# Nanobody design against a bacterial NUDIX hydrolase

Target, a bacterial NUDIX hydrolase: MERHFSAGGVVIKKERGRPKVLLIKDGYGRWTWPKGHIEKGESPEQAAIREISEETGQKKIEVVEELGKQQYYFTLKGKKIFKTVYIFLVKAAAREKLAVQTSEVQCAGWFRPEEAAGRIEYKGSRSLLEEGIDIFRRKFC

Starting nanobody (numbered sequentially, not by an antibody scheme): EVQLVESGGGLVQAGESLRLSCAASGSIAGYKSMGWYRQPPGKQREGVAAITNAGAEIYAESVKGRFAISKANAKNTVYLQMNSLRPEDTAVYYCKVKFPGANYWGQGTQVTVSS

Computed backbone of the complex, before any changes:
């Protein structure tokens, strides 16, 4: 069985005292957190930072802690693949503009926590998102 | 197609500094990131530092605080300032430029750090 590894993050900033959560609309049209493949020689943390920056144009971002991982199967070109996605809580700067790379994602936005939880479309993602929001509030709010 | 030319490698003593450069020939419009990898003798290639098109800097834990990556956008050039070098930093250093769907690598430049 072929195994794939990705990393990404629940990216949160503090704007006027309130948390805002970064979501992207991926190539399949679904709202999710930014993520992408871990390259050879990268740690999951390194890959998360790189992918977030590549997809959304964020520069001033730092990993706060690991939230967990998602694991699932999917089929690609007739092959069954077992995928692991490492998910980090990532803090972003309050006033940095989004610059989406349209070859990778359809769009991106900053959402209030409740709105982000309602928008996220992949199974199991909401609980990690909510955990990230809770941790962020305790540490920075 | 993009060609990458590394320079700045050499033989130095522990504690000294080197600055690597990587110049891209041809257009790099639309690139996602540029970076440095290294292959120590008898080991697999490992990531050292990367800088995204937005300017985010990513470092391997073993080099944080000693190495600094930067870019000169007007020159299509990425730099690696390597300070406080150690014998374990000895490796062939490779430049990489990443695009959607494609990666380009340089030929590599040797860095040797003697005790």

All structures and binding changes here come from a model's predictions for each variant, not from measurements.

## 1. A56S/Y59N

The CDR2 changes A56S/Y59N greatly reduced predicted binding relative to the starting design, which remained the running best. Binder A56 had rested against target K59, and binder Y59 had made a backbone hydrogen bond to target Q46. The variant could not be placed reliably on the target, so it was unclear whether the more polar serine or the loss of the aromatic ring mattered more.

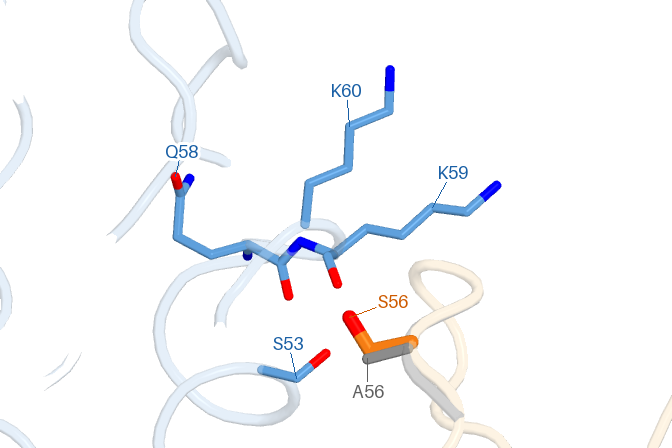
A56S laid onto the earlier pose near target S53, Q58, K59 and K60, with the old side chain gray, the new one orange and target residues blue. In every panel, a dashed line is a polar contact in that particular model; the discussion ignores those that don't recur across predictions.

## 2. N53R

Predicted binding improved with N53R in CDR2, and this variant became the running best. The asparagine had only grazed target S53 and Q101, and the arginine made no consistent contact. Added positive charge may suit a target surface rich in glutamates, but the direct contacts did not explain the gain.

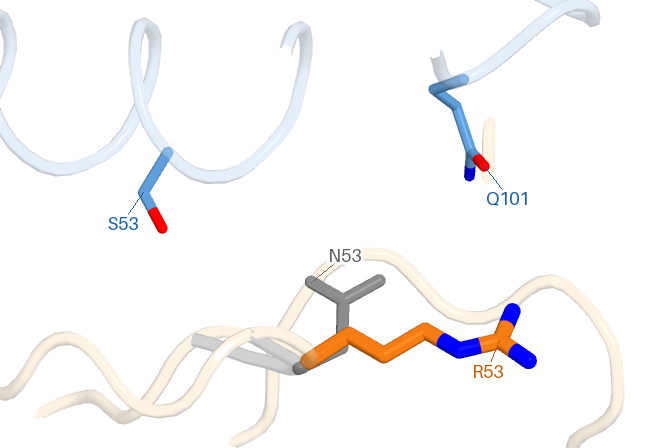
N53R with target S53 and Q101.

## 3. T52S/G55L

T52S/G55L, both in CDR2, sharply reduced predicted binding and were discarded. Binder T52 had lain against R50, S53 and E54 of the target helix and hydrogen-bonded to S53, while binder G55 had brushed target K59. No dependable pose emerged. Serine keeps the hydroxyl but lacks threonine's methyl group, and leucine restricts a backbone that glycine leaves flexible, so either could have been responsible.

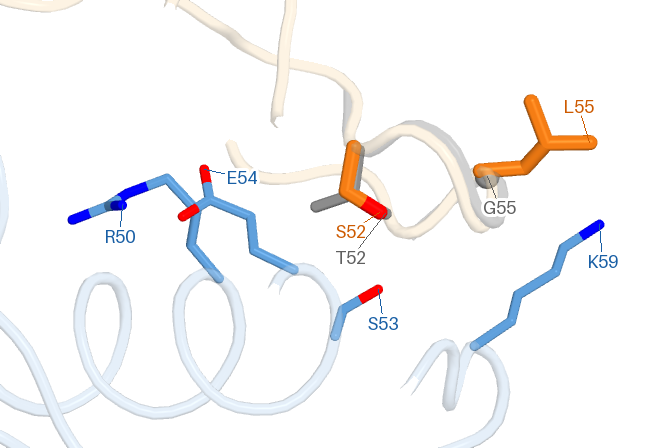
T52S/G55L laid onto the earlier pose, with target R50, S53, E54 and K59.

## 4. Y31L

With Y31L in CDR1, predicted binding was reduced, and the tyrosine was retained. It had made only marginal contact with target Q101, and leucine made none that persisted. So small a difference explains little, although the ring may have helped to shape the binder's own loop.

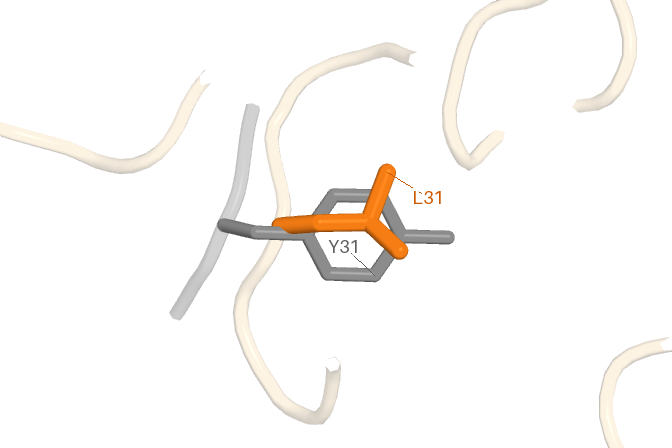
Y31L, with no target residue close enough to be drawn.

## 5. I58L/P100L

Pairing I58L in CDR2 with P100L in CDR3 left predicted binding far below the running best. Binder I58 had sat against target Q46 and R50, and binder P100 against the target loop residues Q101, S103 and E104. The model found no convincing arrangement for the variant. Leucine branches farther from the backbone than isoleucine and lacks proline's rigidity, so both fits may have suffered.

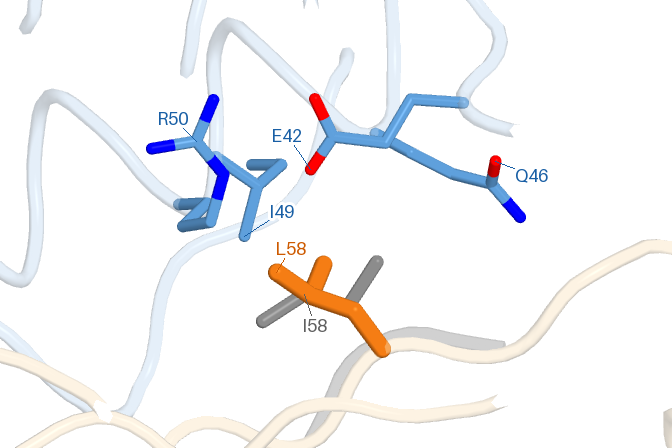
I58L with target E42, Q46, I49 and R50.

## 6. Y31K/I58A

Y31K/I58A also reduced predicted binding by a wide margin. Binder Y31 had been at the fringe of the interface near target Q101, whereas binder I58 had covered target Q46 and R50. Alanine would leave much of that helix surface bare, but with two changes and no trustworthy pose, this cause remained a guess.

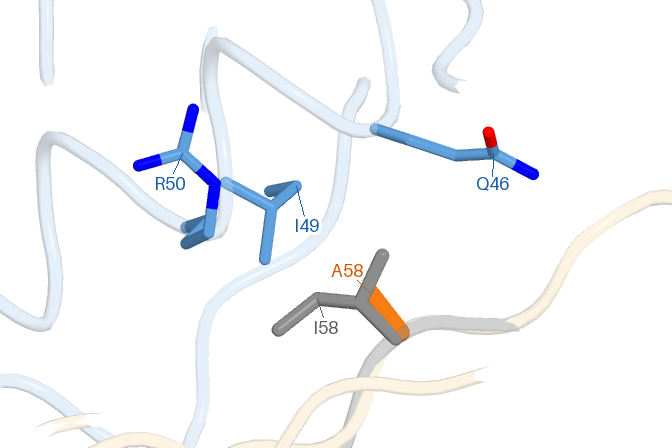
I58A laid onto the earlier pose, with target Q46, I49 and R50.

## 7. G30D/I58V

Predicted binding was reduced by G30D/I58V, so neither change was kept. In CDR1, binder G30 had made a backbone hydrogen bond to target Q101, and the aspartate had no lasting contact. The shorter valine at binder position 58 still met target Q46 and now touched I49, but no longer lay against R50. Either loss could account for the result.

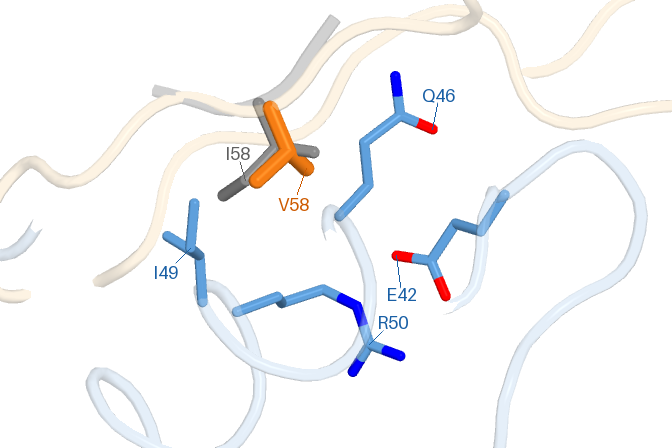
I58V with target E42, Q46, I49 and R50.

## 8. S33N/G55P

A large reduction in predicted binding followed S33N/G55P. Binder S33, in CDR1, had nestled against target E54 and hydrogen-bonded to it, while binder G55 had lightly touched target K59. The variant's position was uncertain. Asparagine may have been too long for the serine's site, and proline may have distorted the CDR2 turn.

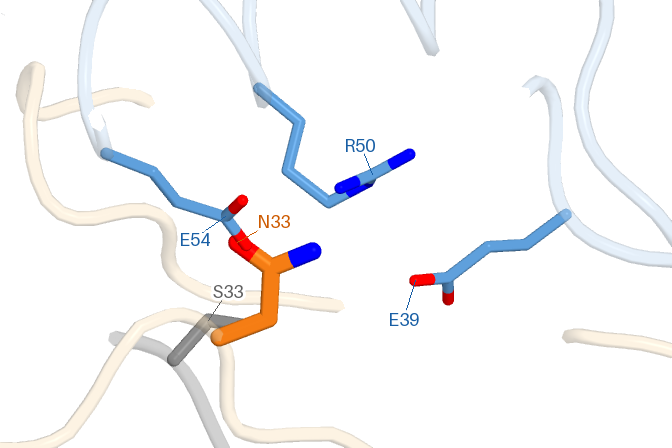
S33N laid onto the earlier pose, with target E39, R50 and E54.

## 9. I58L/P100K

I58L/P100K strongly reduced predicted binding, and the running best stood. The contacts of binder I58 with target Q46 and R50, and of binder P100 with target Q101, S103 and E104, gave way to an unresolved pose. Lysine might have been expected to pair with target E104, but the combination showed no benefit. Since I58L was shared with step 5, it could have caused both losses, as could removing the proline.

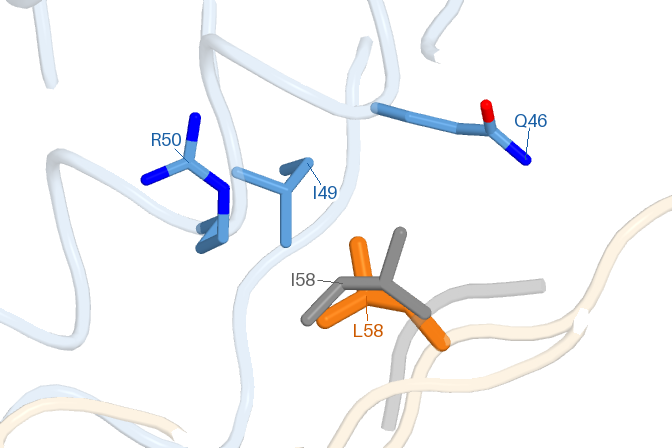
I58L with target Q46, I49 and R50.

## 10. G30A/Y31L

The neighboring CDR1 changes G30A/Y31L reduced predicted binding and were dropped. Both new residues only skimmed target Q101, and the backbone hydrogen bond from binder position 30 was gone. Elsewhere, binder I58 gained contact with target I49, while binder S33 fitted less closely against target E54. Both replacements of G30 had now lost that hydrogen bond, suggesting a role for glycine's flexibility, though Y31L had been unfavorable by itself.

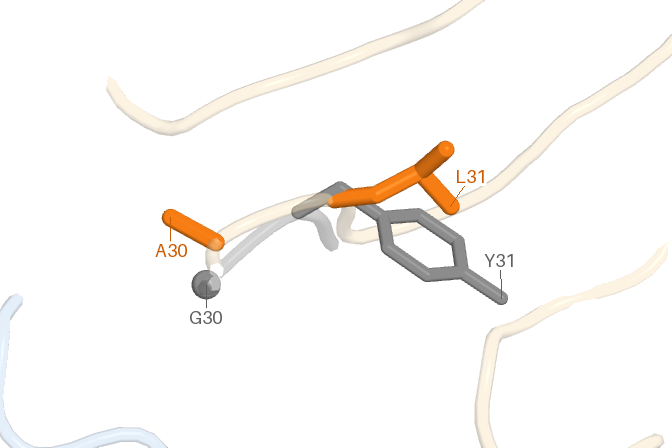
G30A/Y31L, with no target residue near enough to be drawn.

## 11. S33D/G55D

Predicted binding was heavily reduced with S33D/G55D, and the variant had no well-defined pose. Aspartate at binder position 33 would replace a hydrogen-bond donor to target E54 with a like charge, probably causing repulsion. Aspartate at binder position 55 could in principle attract target K59, which the glycine had grazed, but any such benefit did not rescue the pair.

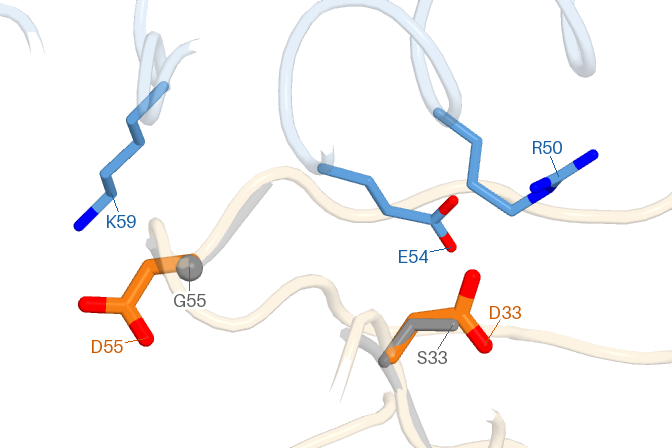
S33D/G55D laid onto the earlier pose, with target R50, E54 and K59.

## 12. A56S/K98E

A56S/K98E brought a steep reduction in predicted binding. In the running best, binder A56 made only faint contact with target S53, Q58 and K59. Binder K98, in CDR3, formed salt bridges with target E39, E51 and E54, despite the nearby positive charge of target R50. The variant could not be docked with confidence. Reversing the charge inside this acidic cluster was the likelier cause, although A56S had also been part of the loss in step 1.

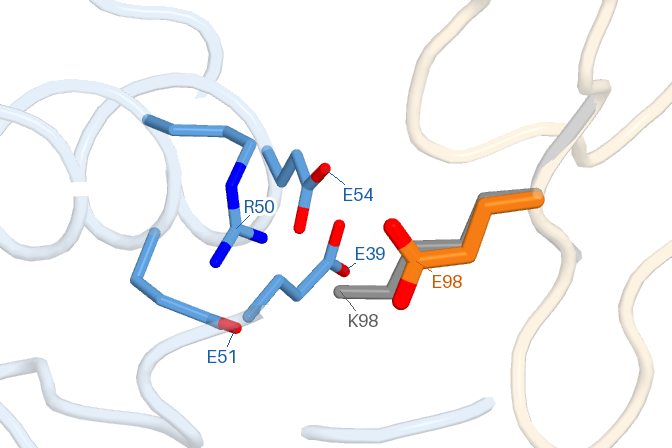
K98E laid onto the earlier pose, with target E39, R50, E51 and E54.

## 13. S33G/I58L

With S33G/I58L, predicted binding was again much reduced and the pose unreliable. Glycine removed the hydroxyl with which binder S33 had bonded to target E54, and leucine reshaped the side chain that had rested on target Q46 and R50. Every variant containing I58L had fared badly, but each carried a second change at another interface position.

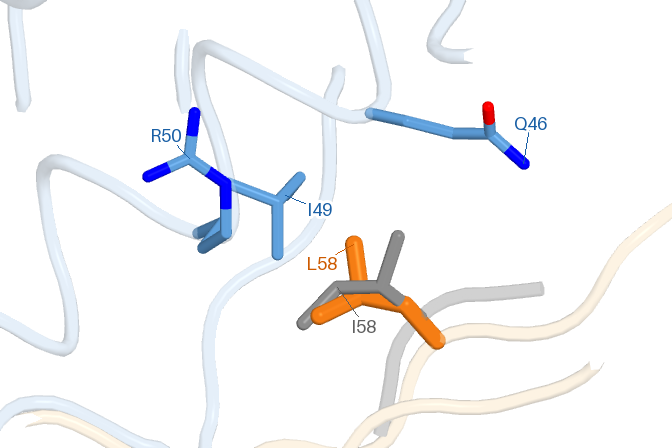
I58L with target Q46, I49 and R50.

## 14. S33N

S33N alone greatly reduced predicted binding, and the serine stayed. Its close fit and hydrogen bond with target E54 were replaced by no credible pose. This change was therefore enough to explain step 8 without G55P. Asparagine can also donate hydrogen bonds, so the site appeared to need serine's size and geometry as well as its polarity.

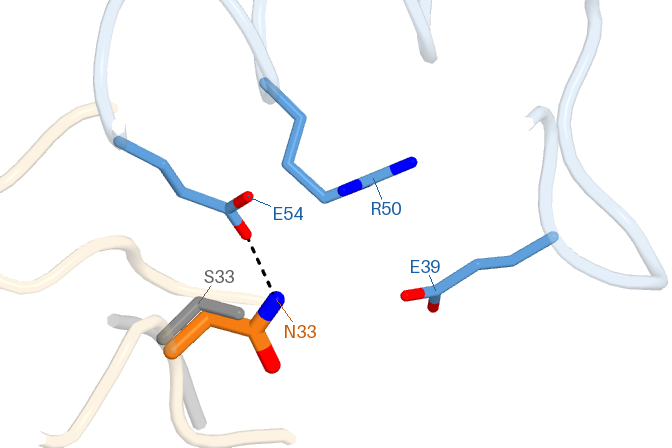
S33N with target E39, R50 and E54.

## 15. A54Y/K98R

A54Y/K98R greatly improved predicted binding and joined N53R in the running best. In CDR2, binder A54 had touched only target G57, whereas the tyrosine spread across target E54, G57 and A99. Binder R98 kept the salt bridges to target E39, E51 and E54 and added close contact with E39 and R50, despite sharing the charge of R50.

Elsewhere, binder framework residue G47 gained a backbone-to-backbone hydrogen bond with target G41, and binder I58 reached target I49. Binder Y37 lost its hydrogen bond to target E39, and binder S33 sat less snugly against target E54. The aromatic ring and arginine's broad, flat charged group both plausibly filled out the interface, but their shares of the gain could not be separated.

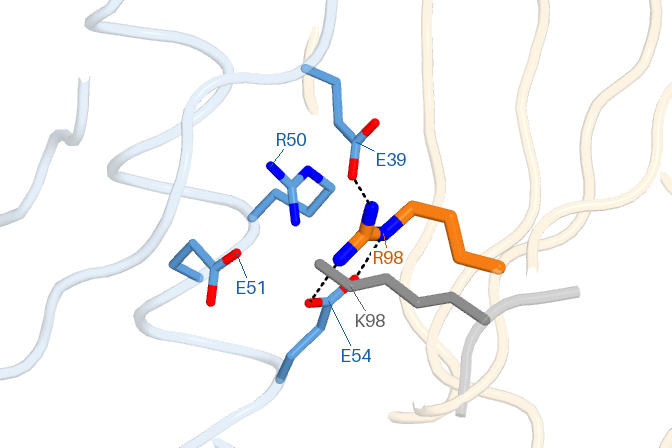
K98R with target E39, R50, E51 and E54.

## 16. P100E

Predicted binding was greatly reduced by P100E, which was not carried forward. In the new running best, binder P100 only brushed target Q101, and the glutamate held no stable contact. That difference did not explain so large a loss. Proline may have braced CDR3, which would also fit steps 5 and 9, and a negative charge may have been unwelcome near the target's glutamates.

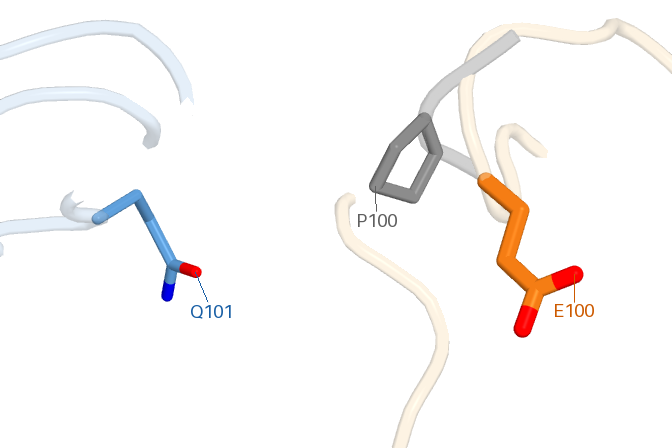
P100E with target Q101.

## 17. Y54W/N103P

Y54W/N103P improved predicted binding further, and both changes entered the running best. Tryptophan at binder position 54 kept the contacts with target E54, G57 and A99 and added a hydrogen bond to the backbone of target S53, presumably through its ring NH. Binder T52 also settled against target E54. In CDR3, binder N103 had just touched target E39, and the proline made no regular contact. The contacts pointed to the tryptophan, though the proline may have helped by stiffening the loop.

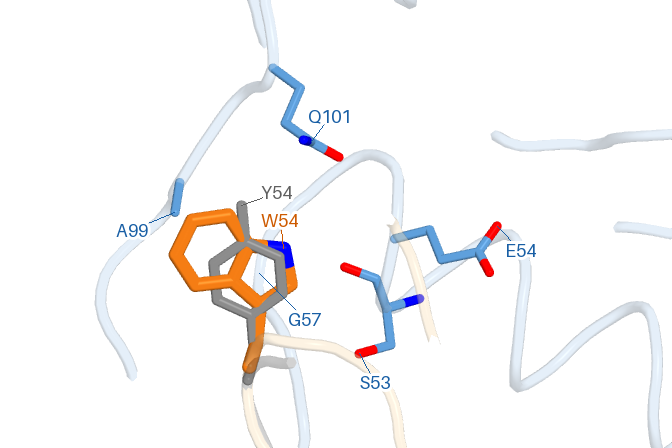
Y54W with target S53, E54, G57, A99 and Q101.

## 18. S33Y

S33Y markedly reduced predicted binding, leaving the running best as it was. The tyrosine gave up the serine's hydrogen bond to target E54, bonding to target E39 and lying against E39 and R50 instead. Binder K32 gained a salt bridge to target E54, but binder T52 lost contact with E54 and binder R98 moved away from target R50. The ring seemed to disturb its neighbors, and like the other replacements of S33, it lacked a small hydroxyl side chain suited to target E54.

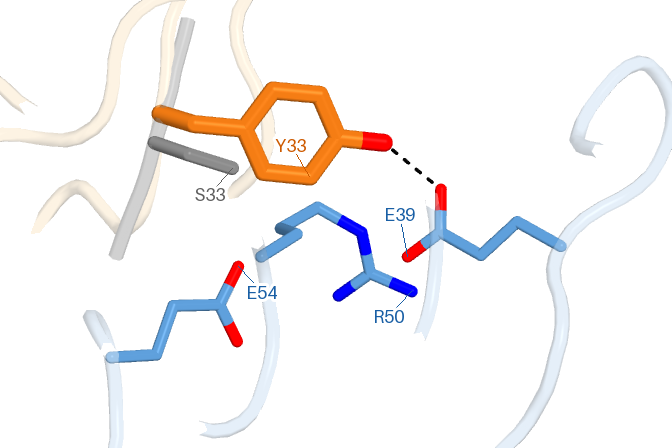
S33Y with target E39, R50 and E54.

## Final design and what the target favors

The best design came from step 17 and carried N53R/A54W/K98R/N103P relative to the start. Its predicted binding was greatly improved, and its interface was modelled with confidence.

Final sequence: EVQLVESGGGLVQAGESLRLSCAASGSIAGYKSMGWYRQPPGKQREGVAAITRWGAEIYAESVKGRFAISKANAKNTVYLQMNSLRPEDTAVYYCKVRFPGAPYWGQGTQVTVSS

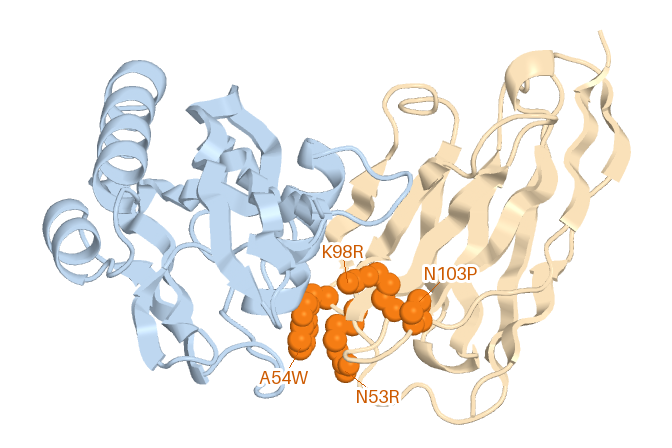
The final complex, with the target pale blue, the binder pale orange and the side chains that differ from the start as orange spheres.

The predictions favored positive charge facing the target's glutamates. Binder R98 paired with target E39, E51 and E54, binder K96 with target E39, and binder K32 with target E104. Arginine was also preferred to asparagine at binder position 53, without a direct contact to explain it.

Along the target helix, they favored small hydroxyl side chains in binder S33, bonded to target E54, and binder T52, bonded to target S53. Binder I58 supplied a branched hydrophobic surface for target Q46, I49 and R50, and binder A56 rested against target K59. Binder position 54 had room for a large aromatic residue over target E54, G57 and A99, with tryptophan also bonding to the backbone of target S53.

The clearest changes to avoid, each predicted to be unfavorable alone, were S33N, S33Y, P100E and Y31L. Every variant that introduced an acidic residue also had reduced predicted binding. The predictions supported leaving binder G30, T52, G55, A56, I58 and Y59 as they were, but less firmly, since those positions were only changed in pairs.